# Side-chain swaps in a minibinder against a bacterial cytidine deaminase

Target, cytidine deaminase: MDKEIIEKLKKKAREAREKAYVPYSEFPVGAALLTVGGNIYTGCNIENASFGLTNCAERTAIFKAVSAGETEFKAMAIVGDTPGPVSPCGACRQVMNEFSPEMDIHLYNLAEDKEFTTAAELLPGFFTSKDMDR

Starting binder: GGGEKKYSLKELLELLEYVAKLAKNGKFDEAKEFVREQFPDNKQLLSIFLYVVDKLEKLKENVKDEEEYEKEFEKIYEYGKKWVRYYYYHNRQN

Computed backbone of the complex, before any changes:
């Protein structure tokens, strides 16, 4: 993956974080998703008073891409204000793996900390349609 | 049983307050033990609570001015509350 593209994703994720709707947590997170088609979709967390209806930044970016007709992803950058690189929740890890287990995941905090991984590595043993057929 | 314990937001914030009080009184090992016993299978809550305890321990060791200590204590505690609320609203517990 080209370092210039990864830095662009990081910058866009950081910018998206500034638009978060987080009146309940005050904990904004941003994400930027690169599709196989070369498009970038951004997302921020969007909270709801009903905790079951909150949507994470990662899922917001993914659902925008899917709604635009793209279901194959190359990479995602995620930025949040955590001591080390931000860690996606379990639900977001499952959704990432529904579409692109091989997708590169770049995790950042607001400082200099970063982590590189894949969607599959974030969720060992994730559920797929194959698992549902068993 | 410990595997399926669900916490209300109020319970989580009360637990954080308790842990912060232990740390303010210099009871860091007690606070860490309490956190590990309270959240044995929840890595996210462990990370939040242990981070707060660790930061408060470092604060007590490194800052001797009472006014500066109280100011920084409040910053660490407020951050912990934000992270707890983030956990609560972003994890499906129902």
């Amino acid at each position: 993956m080209d370092k210039e593209i990864i830095e662009k994703l990081k910058k866009k994720a950081r910018e998206a974080r500034e638009k978060a709707y987080v009146p309940y947590s005050e904990f904004p997170v941003g994400a930027a998703l690169l599709t196989v088609g070369g498009n970038i979709y951004t997302g921020c967390n969007i909270e709801n008073a009903s905790f079951g209806l909150t949507n994470c930044a990662e899922r917001t970016a993914i659902f925008k891409a899917v709604s635009a007709g793209e279901t194959e992803f190359k990479a995602m950058a995620i930025v949040g204000d955590t001591p080390g690189p931000v860690s996606p929740c379990g639900a977001c890890r499952q959704v990432m793996n529904e579409f692109s287990p091989e997708m590169d995941i770049h995790l950042y905090n607001l400082a200099e900390d970063k982590e590189f991984t894949t969607a599959a590595e974030l969720l060992p043993g994730f559920f797929t349609s194959k698992d549902m057929d068993r | 049983g410990g595997g399926e314990k669900k916490y209300s937001l109020k319970e989580l914030l009360e637990l954080l307050e308790y842990v912060a009080k232990l740390a303010k009184n210099g009871k860091f090992d007690e606070a860490k033990e309490f956190v590990r016993e309270q959240f044995p299978d929840n890595k996210q809550l462990l990370s939040i609570f242990l981070y707060v305890v660790d930061k408060l321990e470092k604060l007590k060791e490194n800052v001797k001015d009472e006014e500066e200590y109280e100011k920084e204590f409040e910053k660490i505690y407020e951050y912990g509350k934000k992270w707890v609320r983030y956990y609560y609203y972003h994890n499906r517990q129902n």

All structures and outcomes below were computed, not measured by experiment.

## Q44I + Y51Q + K71E

With these swaps in the binder, the target was predicted to find it a far looser partner. Of the three original residues, only Y51 had made steady contact, against target P83. The variant could not be placed reliably, so no single swap could be blamed. The starting binder remained the template, the design on which further swaps were made.

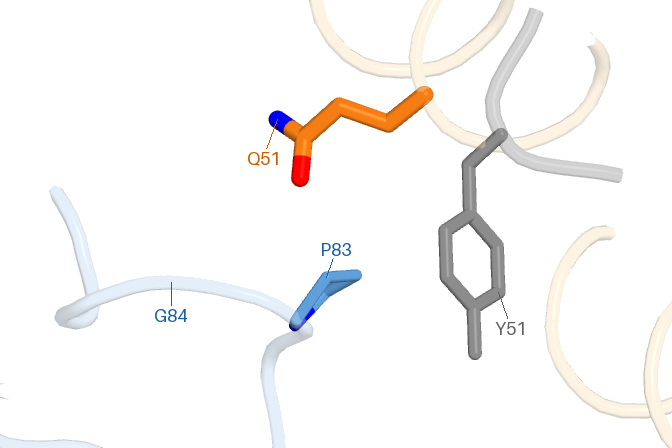
Y51Q near target P83 and G84, with the old side chain gray, the new one orange and target residues blue. Each close-up shows one of several predicted models, with close polar atoms joined by dashes; the discussion ignores those that don't recur across predictions.

## I48F + R85K + Y89I

The prediction here was a large gain in affinity. Binder F48 reached target P83, which I48 had not. K85 still rested on target S25 but gave up arginine's contacts with Y24. I89 lost a backbone hydrogen bond to target T54, yet lay against Y24, S25, E47, F51 and T54. A compact, branched side chain may have nested better there, though the credit was shared. This variant became the template.

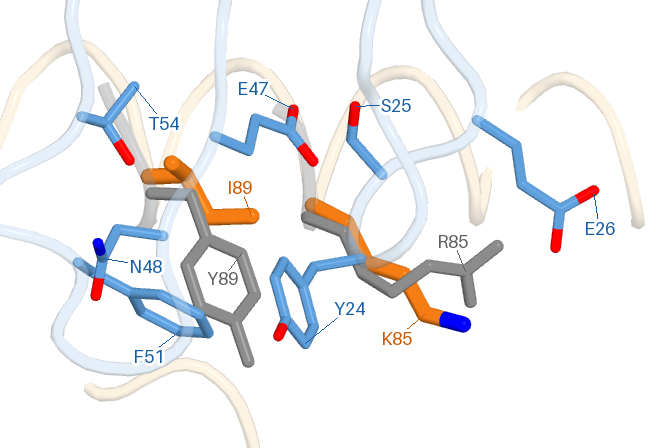
Y89I and R85K beside target Y24, S25, E47, F51 and T54.

## Y79A + Y86D + N91D

These swaps were predicted to make a much poorer binder than the template. Binder Y79 had lain against target F27 and D81, Y86 had covered F27 and V29, and N91 had only grazed C89. No dependable binding geometry emerged, plausibly because two rings were removed and a charge was placed by a nonpolar patch.

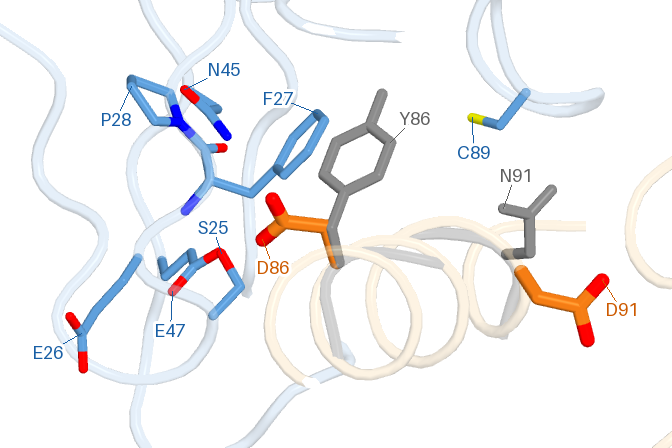
Y86D and N91D, overlaid on the earlier pose, near target F27 and C89.

## Y51Q + N91D

In predicted affinity, this pair underperformed the template. Binder Q51 kept tyrosine's contact with target P83 and added hydrogen bonds to the backbone of G84 and P85, while D91 drew away from C89. However, binder Y79 and H90 lost their hydrogen bonds to target D81 and E47, which may have offset the gains.

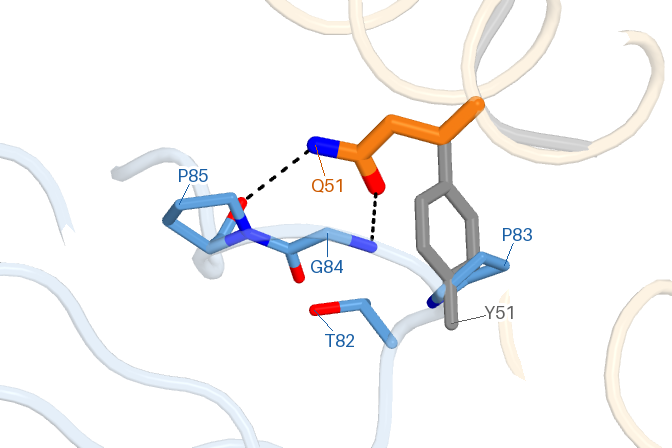
Y51Q by target P83, G84 and P85, with the old binder overlaid on the new pose.

## Y79N + K82E + W83M

On this prediction, the three swaps made binding far weaker, with no trustworthy placement of the binder. Its Y79 and W83 had both leaned on target F27, and K82 had formed a salt bridge with E26. Setting glutamate opposite glutamate while removing two aromatic rings probably cost too much.

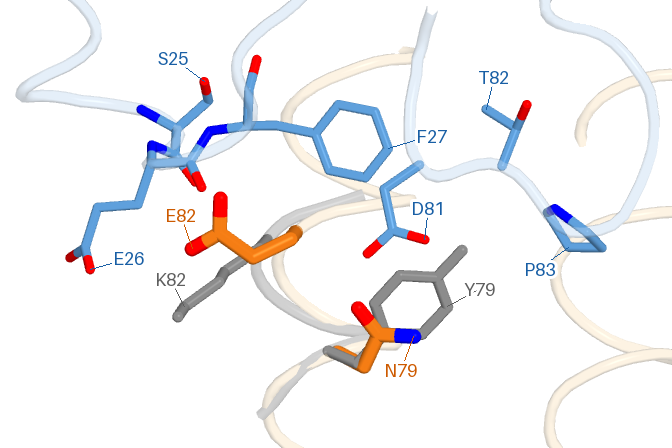
Y79N and K82E, overlaid on the earlier pose, near target E26, F27 and D81.

## S47K + N91D

Given this pair, the binder was expected to hold the target more tightly. Neither serine nor lysine at binder position 47 made steady contact, and D91 lost asparagine's faint touch on target C89. The contacts did not explain the improvement. Both swaps entered the template.

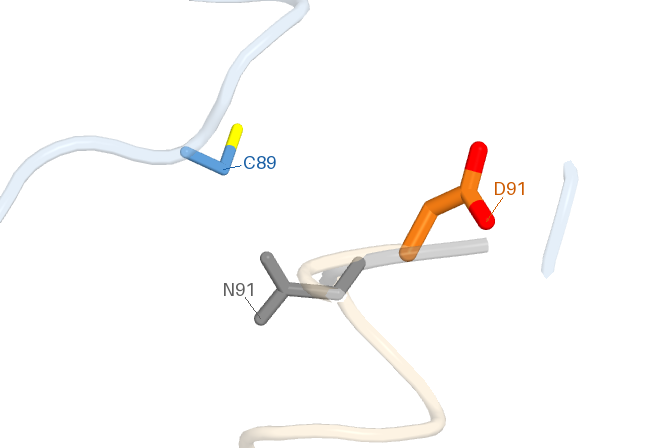
N91D near target C89.

## K43P + Q44I

The computed result was a large loss of affinity. Binder position 43 stayed clear of the target, while I44, unlike Q44, brushed target S87, P88 and R93. The binder also shifted. Proline restricts the backbone and may have contributed to that movement, but the two effects were not separated.

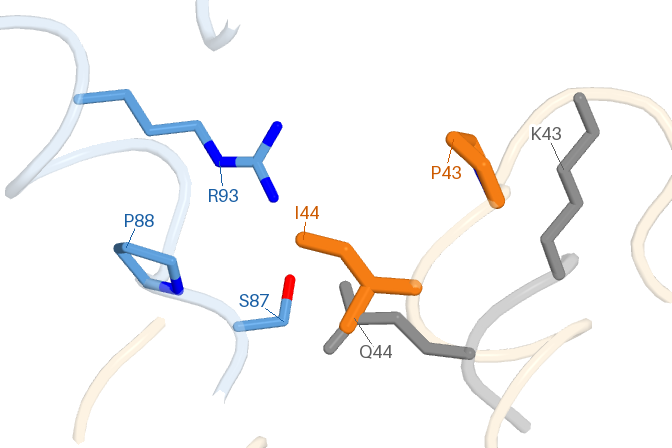
K43P and Q44I near target S87, P88 and R93.

## F48S + Y79Q + D91N

This combination was predicted to bind less well than the template. Binder S48 lost phenylalanine's contact with target P83. Q79 kept the hydrogen bond to the target's D81 backbone but left F27, and N91 skimmed C89 and G90. The binder moved, bringing its Q44 to target S87 and C89 and its K47 to E115. Those additions apparently could not make up for the two missing rings.

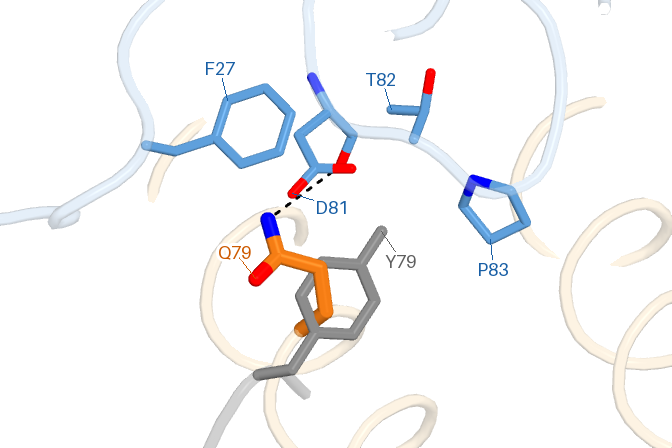
Y79Q beside target F27, D81 and P83.

## K43P + Q44I + K55A

Against the template, this set fell far short in modelled affinity. None of the three original residues had made steady contact. Now binder P43 met target F126 and I44 met C89 and R93, while A55 stayed clear. In the shifted complex, binder F48 lost target P83 and Y79 lost D81, suggesting that new contacts came at the expense of more useful ones.

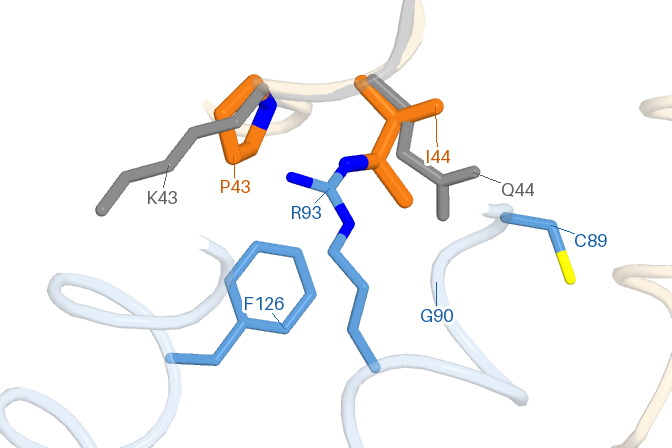
Q44I and K43P near target C89, R93 and F126, with the old binder overlaid on the new pose.

## K43P + Y51Q + Y79Q

By this prediction, binding became stronger. Binder P43 only just reached target R93. Q51 added hydrogen bonds to the backbone of target G84 and P85, and Q79 traded tyrosine's contact with F27 for hydrogen bonds to both the backbone and side chain of D81. As the binder shifted, its Q44 engaged target S87 and C89 and its K47 paired with E115, although H90 lost its hydrogen bond to E47.

Each swap had already appeared in a losing variant, so their value seemed to depend on their companions. Glutamine's amide, both a donor and an acceptor, plausibly suited these exposed loops once the binder was seated appropriately. All three were carried into the template.

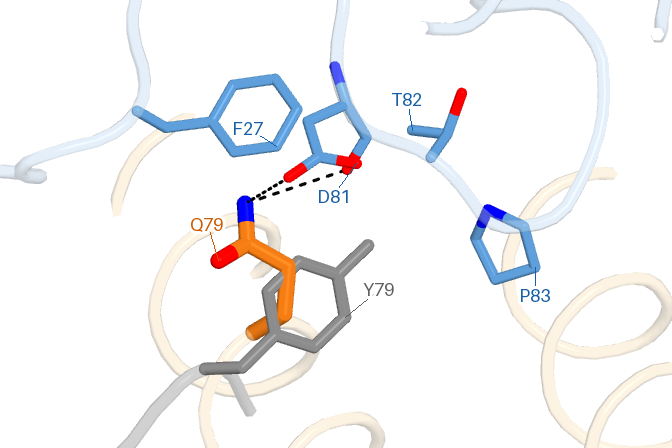
Y79Q among target F27, D81, T82 and P83.

## Q79Y + I89R

Carrying these swaps, the binder was predicted to be a much looser partner. Its restored Y79 touched target D81 without glutamine's hydrogen bonds. R89 bonded to the backbone of target N48 and A49 but lost isoleucine's contacts with S25, E47 and T54. A long, charged side chain may have fitted that site poorly, though either swap could have hurt.

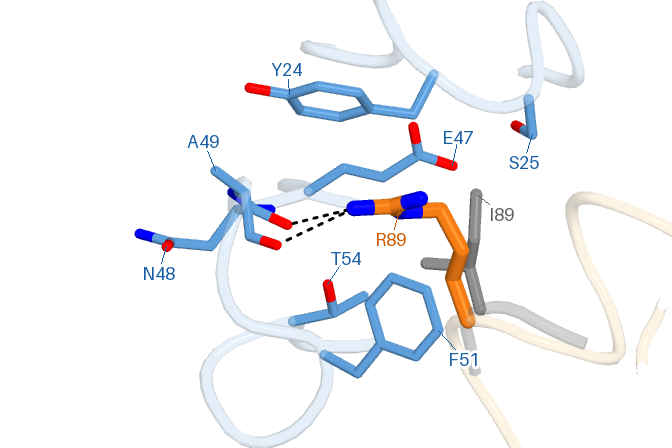
I89R near target Y24, N48, A49 and F51.

## K85T + R92F

The forecast for this pair was a loss in affinity. Binder T85 touched target S25, as lysine had. F92 escaped arginine's proximity to the like-charged target R59 and lay on P88 and C89, but gave up the hydrogen bond to the G52 backbone. Binder Q44 and Q51 also lost their bonds to target S87 and G84. Despite some new bonds elsewhere, this rearrangement seemed a poor exchange.

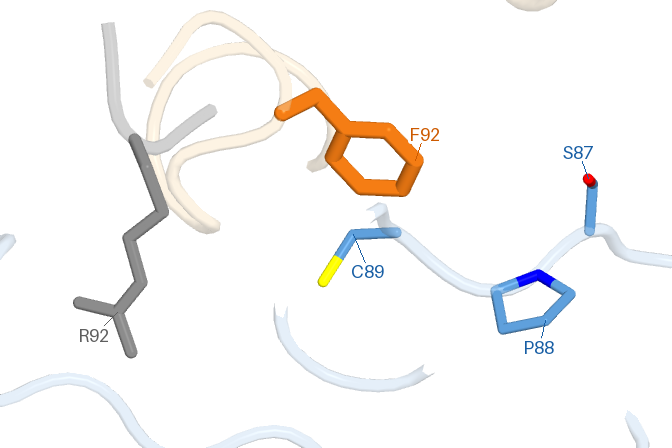
R92F by target P88 and C89, with the old binder overlaid on the new pose.

## G1S + Q44I + W83Y

This variant was on par with the template in predicted affinity and did not replace it. Binder position 1 stayed away from the target. I44 exchanged glutamine's hydrogen bond to target S87 for contact with R93, keeping C89. Y83 covered target F27 and T82 just as tryptophan had, although binder K82 lost its salt bridge. Q44I, previously seen only in heavy losses, thus appeared tolerable in this setting.

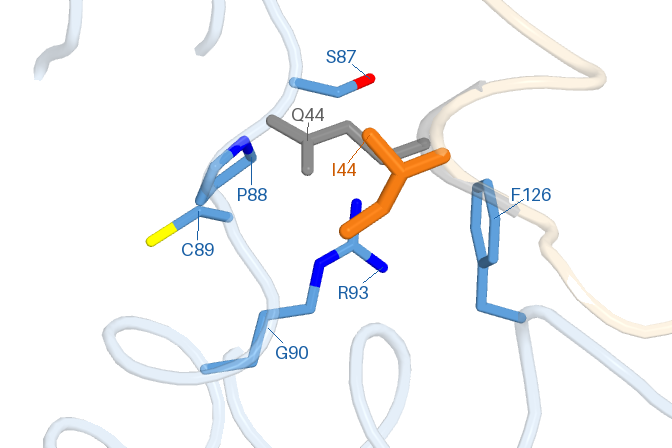
Q44I near target S87, C89 and R93.

## P40I + Y86V + I89G

In the computed comparison, these swaps lagged far behind the template and gave no credible docking arrangement. Binder P40 had made no steady contact, but Y86 had covered target F27 and V29, and I89 had met target Y24, S25, E47, F51 and T54. Shrinking both probably removed much of the nonpolar interface, and glycine may also have loosened the helix.

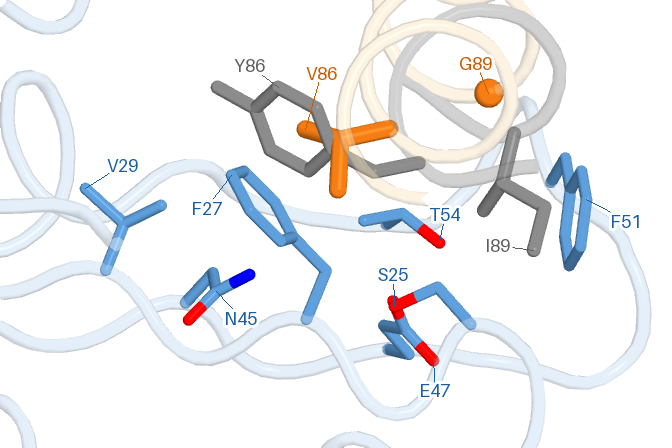
I89G and Y86V near target F27, V29, F51 and T54.

## Q44H + K47A + I89Y

These swaps were predicted to make binding much weaker. Binder H44 preserved glutamine's hydrogen bond to target S87, but A47 lost both the S87 contact and the E115 salt bridge. Y89 missed target E47 and T54, which isoleucine had reached, and binder R92 let go of G52. The result was consistent with a preference for K47 and I89, without isolating either.

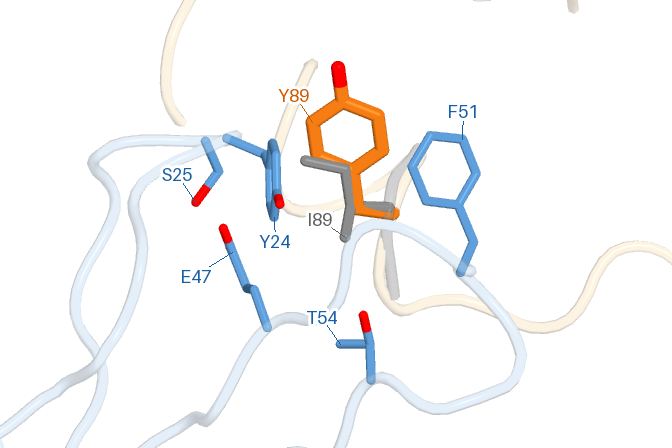
I89Y among target Y24, S25, E47, F51 and T54.

## K47E + F48L + V52I

With this set, the target was expected to hold the binder more loosely. Binder E47 hydrogen-bonded to target S87, but an acid could not replace lysine's salt bridge with E115. L48 lost phenylalanine's contacts with target T82 and P83, and I52 lost valine's slight touch on P83. Binder Q44 and Q51 each shed a hydrogen bond too, suggesting that this helix sat less snugly.

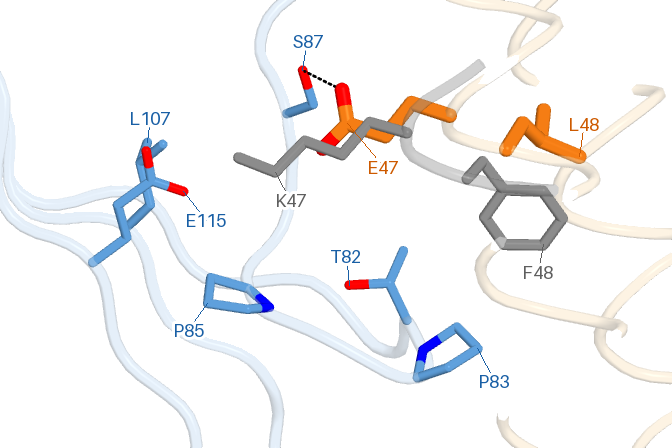
K47E and F48L near target T82, P83, S87 and E115.

## What the predictions favored

The best design was the template carrying K43P + S47K + I48F + Y51Q + Y79Q + R85K + Y89I + N91D. It was predicted to bind far better than the starting binder, with a confidently modelled interface.

Final binder: GGGEKKYSLKELLELLEYVAKLAKNGKFDEAKEFVREQFPDNPQLLKFFLQVVDKLEKLKENVKDEEEYEKEFEKIYEQGKKWVKYYYIHDRQN

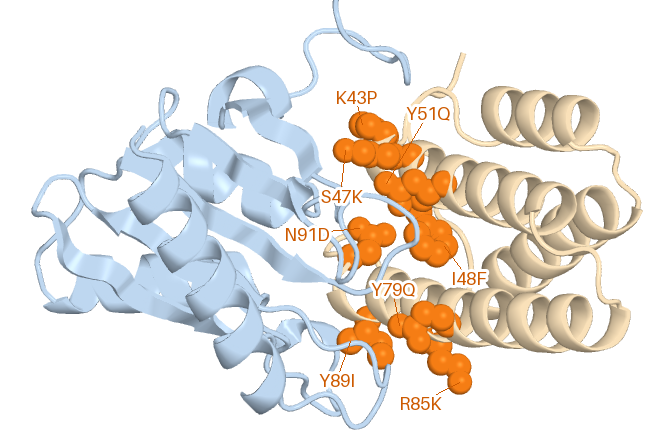
The final complex, with the target pale blue, the binder pale orange and side chains that differ from the start shown as orange spheres.

On the binder's fourth helix, the predictions favored aromatic residues at 83 and 86 against target F27, and branched, nonpolar I89 among target Y24, S25, E47, F51 and T54. Binder Q79 supplied hydrogen bonds to target D81, and K82 a positive charge opposite E26. Binder Y88 and H90, never varied, rested on target F51 and on N45, E47, T54 and C56, respectively, while nearby R92 bonded to the G52 backbone.

On the third helix, they favored aromatic F48 over target T82 and P83, an amide at 51 for the G84 and P85 backbone, and positive K47 opposite E115. Binder position 44 appeared more flexible in its requirements.

The predictions argued against shrinking binder residues 48 or 86, making 47 or 82 acidic, removing R92, or putting glycine, arginine or tyrosine at 89. Because every variant combined several swaps, these remained inferences about side chains working together.